Nanobody mutations against a Vibrionaceae carrier domain-containing protein

Target, a carrier domain-containing protein from Vibrionaceae: MNRLEAESENAVAAKDILPTMSLRDDLGMDSMQAVSLTLDLEDSLSISIDDEDLVKLTTVNDLLEIIELKLSEKDG

Starting nanobody, numbered sequentially rather than by an antibody scheme: QVQLQESGGGLVQAGGSLRLSCTASGRTDGIRPVGWFRQAPGKDREFVAAILWSVDYTDNAGSVKGRFTISRDNAKNTVYLQMNSLKPEDTAVYYCAAVVRQYGGPVPFTTYWGQGTQVTVSS

Predicted starting complex, target first:
């Protein structure tokens, strides 16, 4: 959540971020920011989020679900 | 290092069209997205459009949707911004930017910027 706050153009605080919020429309995240975030996440969590995964993400919940999926895959 | 060179800017009348080019050189193998930003005098830089390097996906700011089209030619390491139906409010310096994945370094990516190209739309 705190990384989403850092990437938000609409200055949405981390405590105000809701899973139903649109990454683009509610958080103001463009594709340049989205890729930068996924690269940070890949490095921090040792997971892989490629461009095909990224294009499917619309909401905060979509992002959380892909992160959980990728962590589950790396951990077995 | 990645170097980005913009071209195609200039003066055009409202309703006109321009095509901007951004050519990447150097170590381009880690490029993920390439995008265009613009900054008018006295305003903050704003996102215009972006394209992913490896998949057919584009993203446009609402203010330019339907008027600007971003495309790429990977064989030439070049991204294009076709700007149609230009308005005086599109006047700005347009910057190309690339987010490049970085392996083995202290940070996972670096963002490179071009020097900018001026677009002026007269009424």
């Amino acid at each position: 959540m705190n990384r989403l706050e850092a990437e938000s153009e609409n200055a949405v605080a981390a405590k105000d971020i809701l899973p139903t919020m649109s990454l683009r429309d509610d958080l103001g995240m463009d594709s340049m920011q989205a890729v930068s975030l996924t690269l940070d996440l890949e490095d921090s969590l040792s997971i892989s989020i490629d461009d095909e995964d990224l294009v499917k993400l619309t909401t905060v919940n979509d992002l959380l679900e892909i992160i959980e999926l990728k962590l589950s895959e790396k951990d077995g | 290092q990645v170097q980005l060179q913009e071209s195609g800017g200039g003066l055009v009348q409202a309703g006109g069209s321009l095509r901007l080019s951004c050519t990447a050189s150097g170590r381009t193998d880690g490029i993920r997205p390439v995008g265009w930003f613009r900054q008018a005098p006295g305003k903050d830089r704003e996102f215009v459009a972006a394209i992913l390097w490896s998949v057919d996906y584009t993203d446009n700011a609402g203010s330019v949707k339907g008027r600007f089209t971003i495309s790429r030619d990977n064989a030439k390491n070049t991204v294009y911004l076709q700007m149609n139906s230009l308005k005086p409010e599109d006047t700005a310096v347009y910057y190309c930017a690339a987010v490049v994945r970085q392996y083995g370094g202290p940070v996972p990516f670096t963002t490179y910027w071009g020097q900018g190209t001026q677009v002026t739309v007269s009424s």

All structures and binding outcomes described here were computed, not measured.

Step 1. With D29→F + R32→K, both in CDR1, the nanobody was predicted to bind about as well as the starting design. Position 29 made no lasting contact with either side chain. Lysine preserved the salt bridge from position 32 to target D51, still lay against target V35 and also reached target L39, while binder L52 lost its contact with target D51. One long, positive side chain apparently substituted for another, and the starting design was retained.

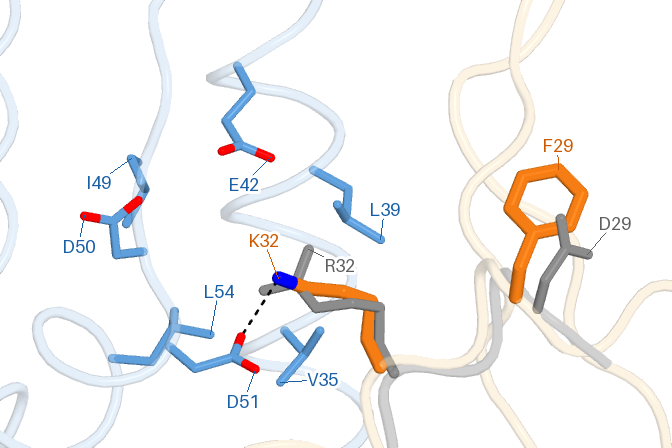
R32→K + D29→F near target V35, L39, E42 and D51, with old side chains gray, new ones orange and target residues blue. Throughout, dashed lines are the polar contacts of just the one model drawn; the text follows the consensus of the predictions, so the two can differ.

Step 2. The CDR1 pair R32→H + G35→D hurt predicted binding. The variant could not be placed reliably on the target, so its contacts were unknown. Histidine, shorter than arginine and mostly uncharged, would be a poorer partner for target D51. Aspartate added a charge where glycine had grazed the nonpolar target M32. Either could have been responsible, and neither was kept.

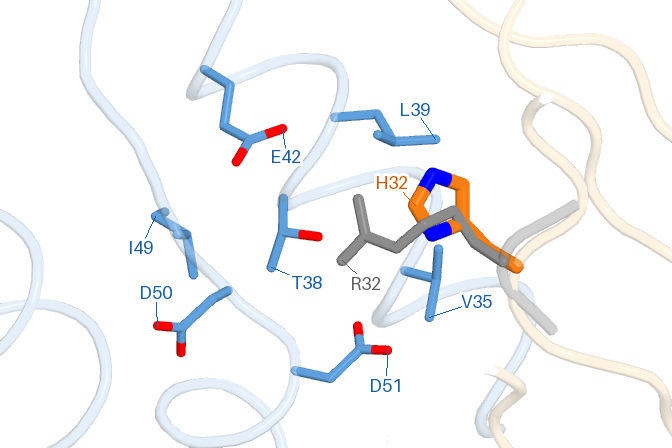
R32→H, shown with target V35, L39, E42 and D51.

Step 3. Y57→W + V99→N, in CDR2 and CDR3 respectively, made for a worse binder in the prediction. Y57 had rested against target V55, and V99 had lightly touched target M32, S36 and L39. No dependable binding geometry emerged. A bulkier ring may have fitted poorly, or a polar amide may have been ill suited to the largely nonpolar surroundings of position 99. Both were dropped.

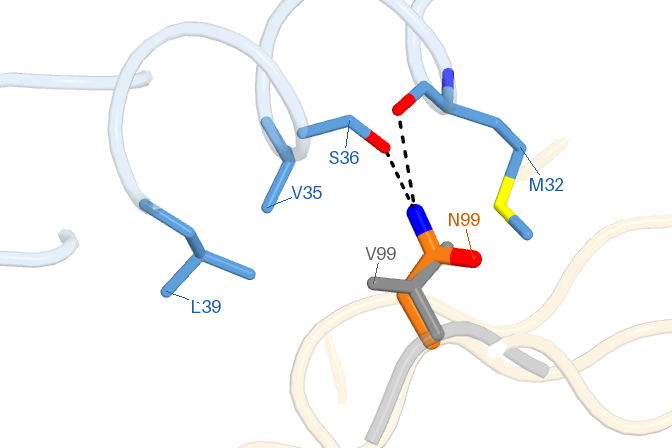
V99→N, shown with target M32, V35, S36 and L39.

Step 4. Judged against the best design so far, L52→Q + A97→K conferred essentially no change in predicted binding. In CDR2, leucine had lain against target D51, whereas glutamine only brushed target S31, V35 and V55. At the base of CDR3, lysine made fuller contact with target M32 than alanine had, presumably through its hydrocarbon stem. A loss and a gain may have cancelled, and the starting design remained in place.

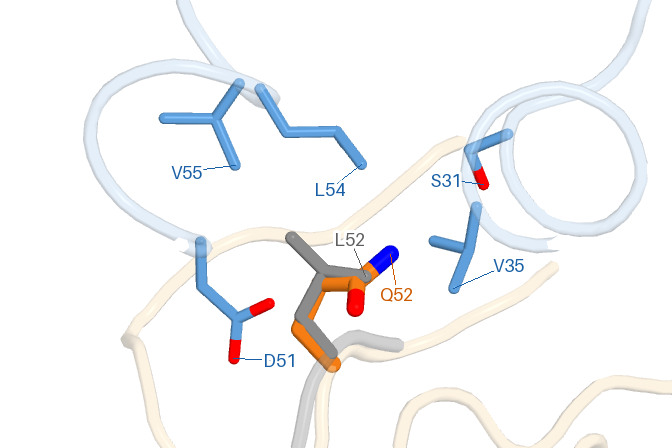
L52→Q, shown with target S31, V35, D51, L54 and V55.

Step 5. G35→R + P108→I was predicted to make the nanobody hold the target far less tightly, and the model gave no trustworthy arrangement of the complex. Arginine introduced bulk and charge at the CDR1 glycine beside target M32. Isoleucine replaced a CDR3 proline that had lain across target L39, D40 and D43 and may have stiffened its loop. The two effects could not be separated, and the pair was discarded.

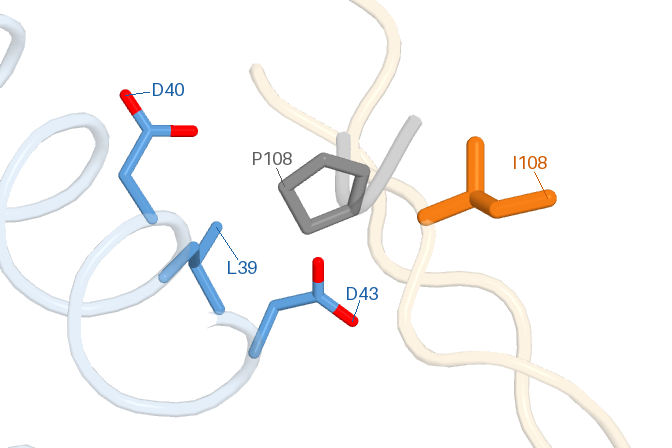
P108→I with target L39, D40 and D43, the variant laid onto the earlier design's pose.

Step 6. For the CDR1 variant V34→I + G35→M, the modelled binding was weaker. Both original residues had been in marginal contact with target M32, and the variant's position was too uncertain to assign new contacts. As these replacements were nonpolar, charge alone could not explain the losses among position 35 variants. A lack of room seemed more likely, and neither mutation was retained.

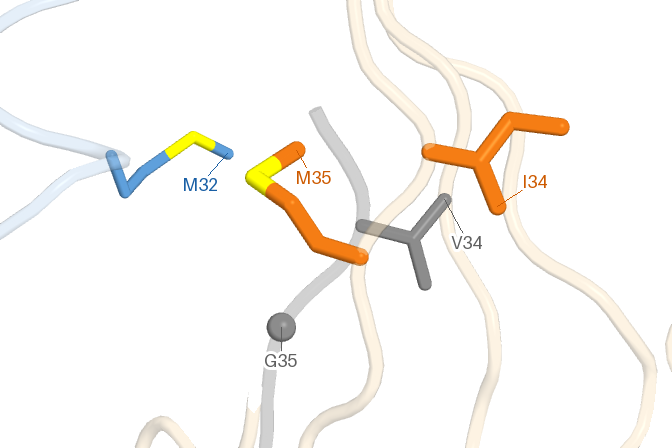
G35→M + V34→I, shown with target M32.

Step 7. The combination P33→A + V99→I helped predicted binding. In CDR1, alanine kept proline's contact with target V35 but gave up target M32, and neighboring R32 also left target V35. In CDR3, isoleucine settled against both M32 and V35 of the target, where valine had made only glancing contacts. Its extra carbon may have filled this nonpolar patch more snugly, perhaps helped by the smaller residue at 33. Both mutations entered the new best design.

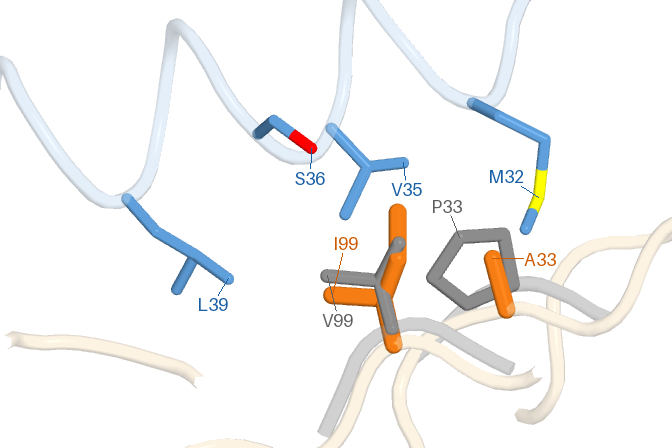
V99→I + P33→A, shown with target M32, V35, S36 and L39.

Step 8. V34→A + Y57→P yielded a poorer predicted binder than the step 7 design. Alanine in CDR1 still skimmed target M32, proline in CDR2 still met target V55, and binder S54 gained a backbone hydrogen bond to target D51. These contacts did not explain the decline. Loss of the broad aromatic ring or strain from proline may have contributed, and the pair was set aside.

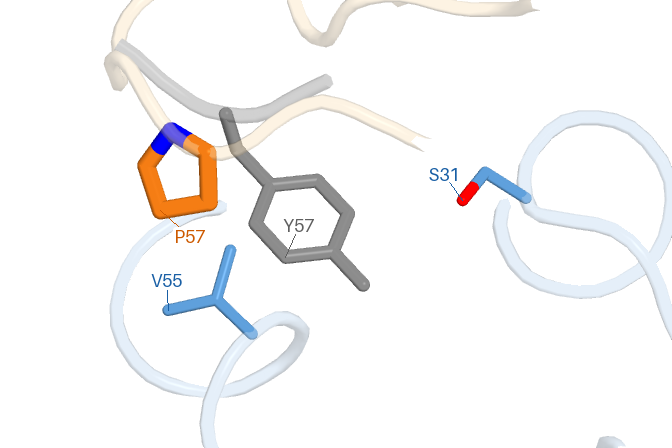
Y57→P, shown with target S31 and V55.

Step 9. Relative to the best design so far, S54→R + D59→E in CDR2 conferred improved predicted binding. Serine had by then been only just in reach of target D51, whereas arginine formed a salt bridge with it. Glutamate preserved aspartate's salt bridge to target R24 and its hydrogen bonds to the side chain and backbone of target S31, and the longer chain also lay against target R24 and D30. Binder R32 lost a salt bridge to target E42, and binder L52 lost contact with target D51. Better reach to complementary charges plausibly outweighed these losses, and both mutations were carried forward.

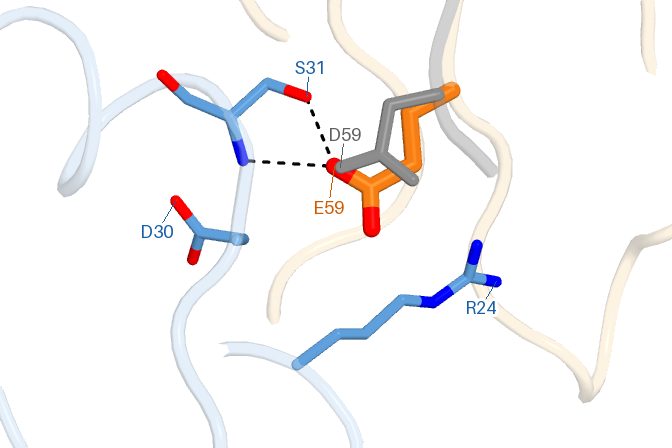
D59→E, shown with target R24, D30 and S31.

Step 10. With L52→M + G104→Y, the nanobody was expected to hold the target about as tightly as before. Leucine in CDR2 had only grazed target V35, L54 and V55, while flexible methionine lay against target V35, D51 and V55. Position 104 in CDR3 made no persistent contact as glycine or tyrosine. The added packing brought no evident benefit, which, together with step 4, suggested that position 52 was tolerant. The step 9 design stood.

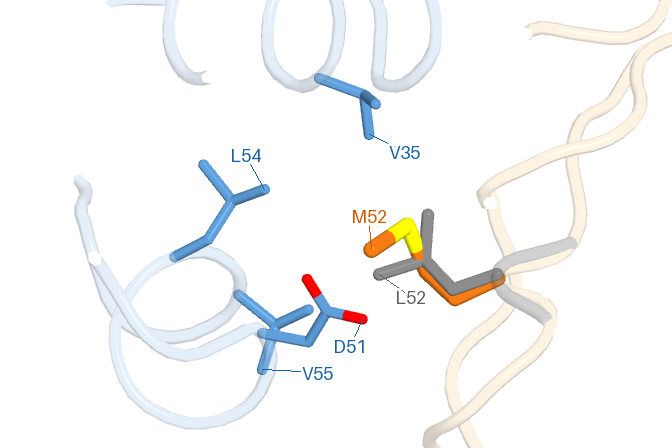
L52→M, shown with target V35, D51, L54 and V55.

Step 11. For the CDR3 variant A98→W + R101→K, the computed binding was stronger. Alanine had been at the fringe of target M32, and tryptophan made no consistent target contact. Arginine had by this stage only brushed target L39 and E42, whereas lysine lay against L39. Its hydrocarbon stem may have suited the leucine, or tryptophan may have supported the loop indirectly, but the contacts did not settle the question. Both joined the best design so far.

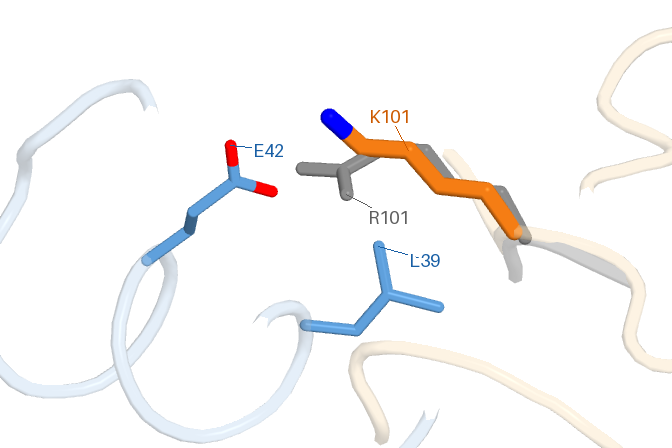
R101→K, shown with target L39 and E42.

Step 12. G35→E + Y57→F greatly harmed predicted binding and left no credible model of the complex. In CDR2, Y57 had by now been donating or accepting a hydrogen bond with target R24 while resting on target V55, and phenylalanine lacked the necessary hydroxyl. In CDR1, glutamate again put a side chain into the apparently cramped space by target M32. Either could have been costly, and neither was kept.

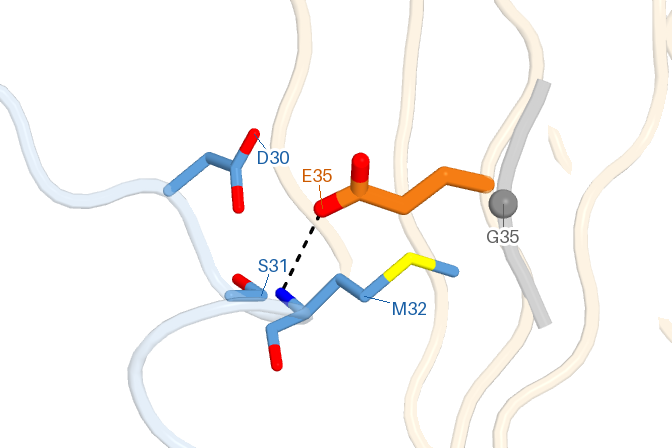
G35→E, shown with target D30, S31 and M32.

Step 13. R32→Y + F109→S produced a far worse binder in the prediction. Tyrosine in CDR1 kept arginine's contact with target L39, though without the positive charge. In CDR3, phenylalanine had covered target S36 and L39, but serine reached only L39. Binder E59 also lost contact with target D30. Removing a large nonpolar ring from the target's helical surface was a plausible cause, and the step 11 design was retained.

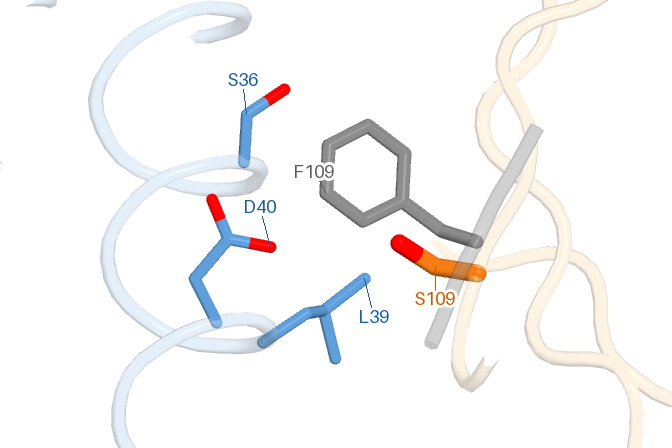
F109→S, shown with target S36, L39 and D40.

Step 14. Compared with the best design so far, Y57→I + F109→N conferred sharply diminished predicted binding. Isoleucine stayed against target V55 but could not hydrogen-bond to target R24. Asparagine kept target L39, lost target S36 and formed a hydrogen bond to target D43, which binder P108 no longer touched. Binder K101 gained a salt bridge to target E42. The new polar contacts apparently could not make up for the loss of the aromatic residues, and both mutations were rejected.

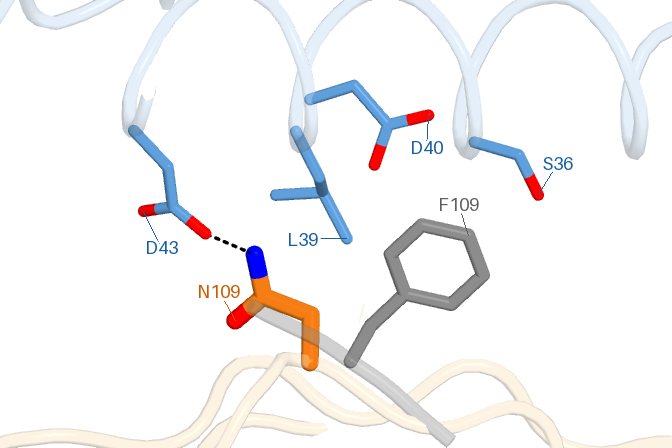
F109→N, shown with target S36, L39, D40 and D43.

Step 15. A50→D + Y57→Q, both in CDR2, was predicted to loosen the nanobody's hold considerably. Aspartate retained alanine's contact with target M32 and hydrogen-bonded to the backbone of target S31, but brought its negative charge close to target D30. Glutamine met target V55 without bonding to target R24. Binder L52 gained packing against target S31 as binder E59 lost it. Charge repulsion and the missing tyrosine were both likely liabilities, and the pair was not adopted.

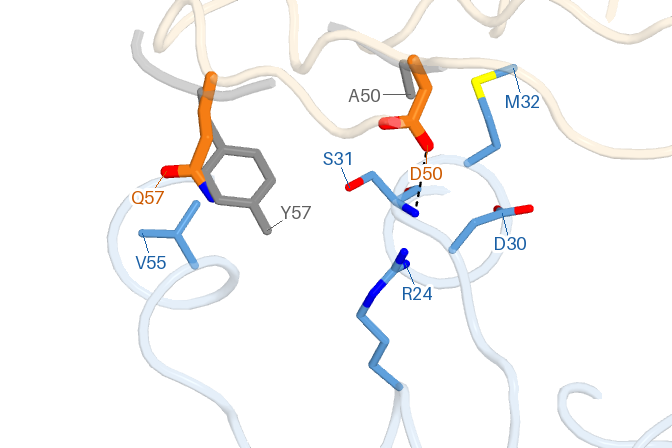
A50→D + Y57→Q, shown with target R24, D30, S31, M32 and V55.

Step 16. For the Y57→M + F109→L variant, the modelled binding was much weaker. Methionine in CDR2 kept the contact with target V55 but lost the hydrogen bond to target R24. Leucine in CDR3 touched target S36 and L39, as phenylalanine had. Preserving nonpolar contact at both sites was thus insufficient, suggesting that ring shape, the tyrosine hydroxyl or both mattered. Neither mutation was kept.

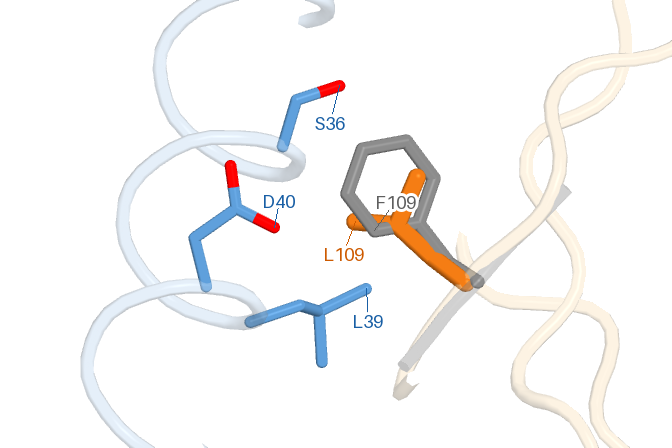
F109→L, shown with target S36, L39 and D40.

The best design overall was that of step 11, carrying P33→A + S54→R + D59→E + A98→W + V99→I + R101→K. It was predicted to bind far better than the start, with moderate confidence in its modelled interface.

Final nanobody: QVQLQESGGGLVQAGGSLRLSCTASGRTDGIRAVGWFRQAPGKDREFVAAILWRVDYTENAGSVKGRFTISRDNAKNTVYLQMNSLKPEDTAVYYCAWIVKQYGGPVPFTTYWGQGTQVTVSS

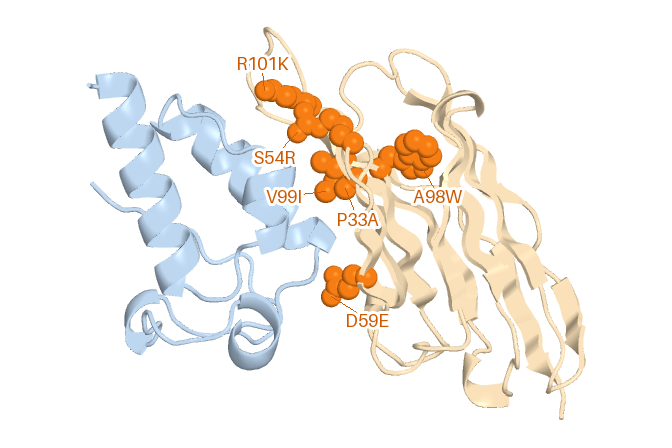
The whole final complex, with the target pale blue, the binder pale orange and side chains that differ from the start as orange spheres.

The predictions favored a binder that covered the target's nonpolar helical surface and matched the charges around it. Target M32 and V35 were met by binder I99, compact A33 and A50, and framework F37. Target L39 was met by the ring of F109 and the long side chains of R32 and K101, with P108 alongside on target D40 and D43. Arginine at binder position 54 complemented target D51, glutamate at 59 engaged target R24 and S31, and tyrosine at 57 linked target R24 and V55.

The predictions disfavored every variant that replaced binder G35, Y57 or F109, as well as those placing an acid at 50, near target D30, or an amide at 99. Because mutations were always tested in pairs, these preferences remained inferences. They pointed to keeping glycine at 35 and the aromatic residues at 57 and 109, with nonpolar side chains fitted closely to target M32 and V35 and charged ones long enough to reach their partners.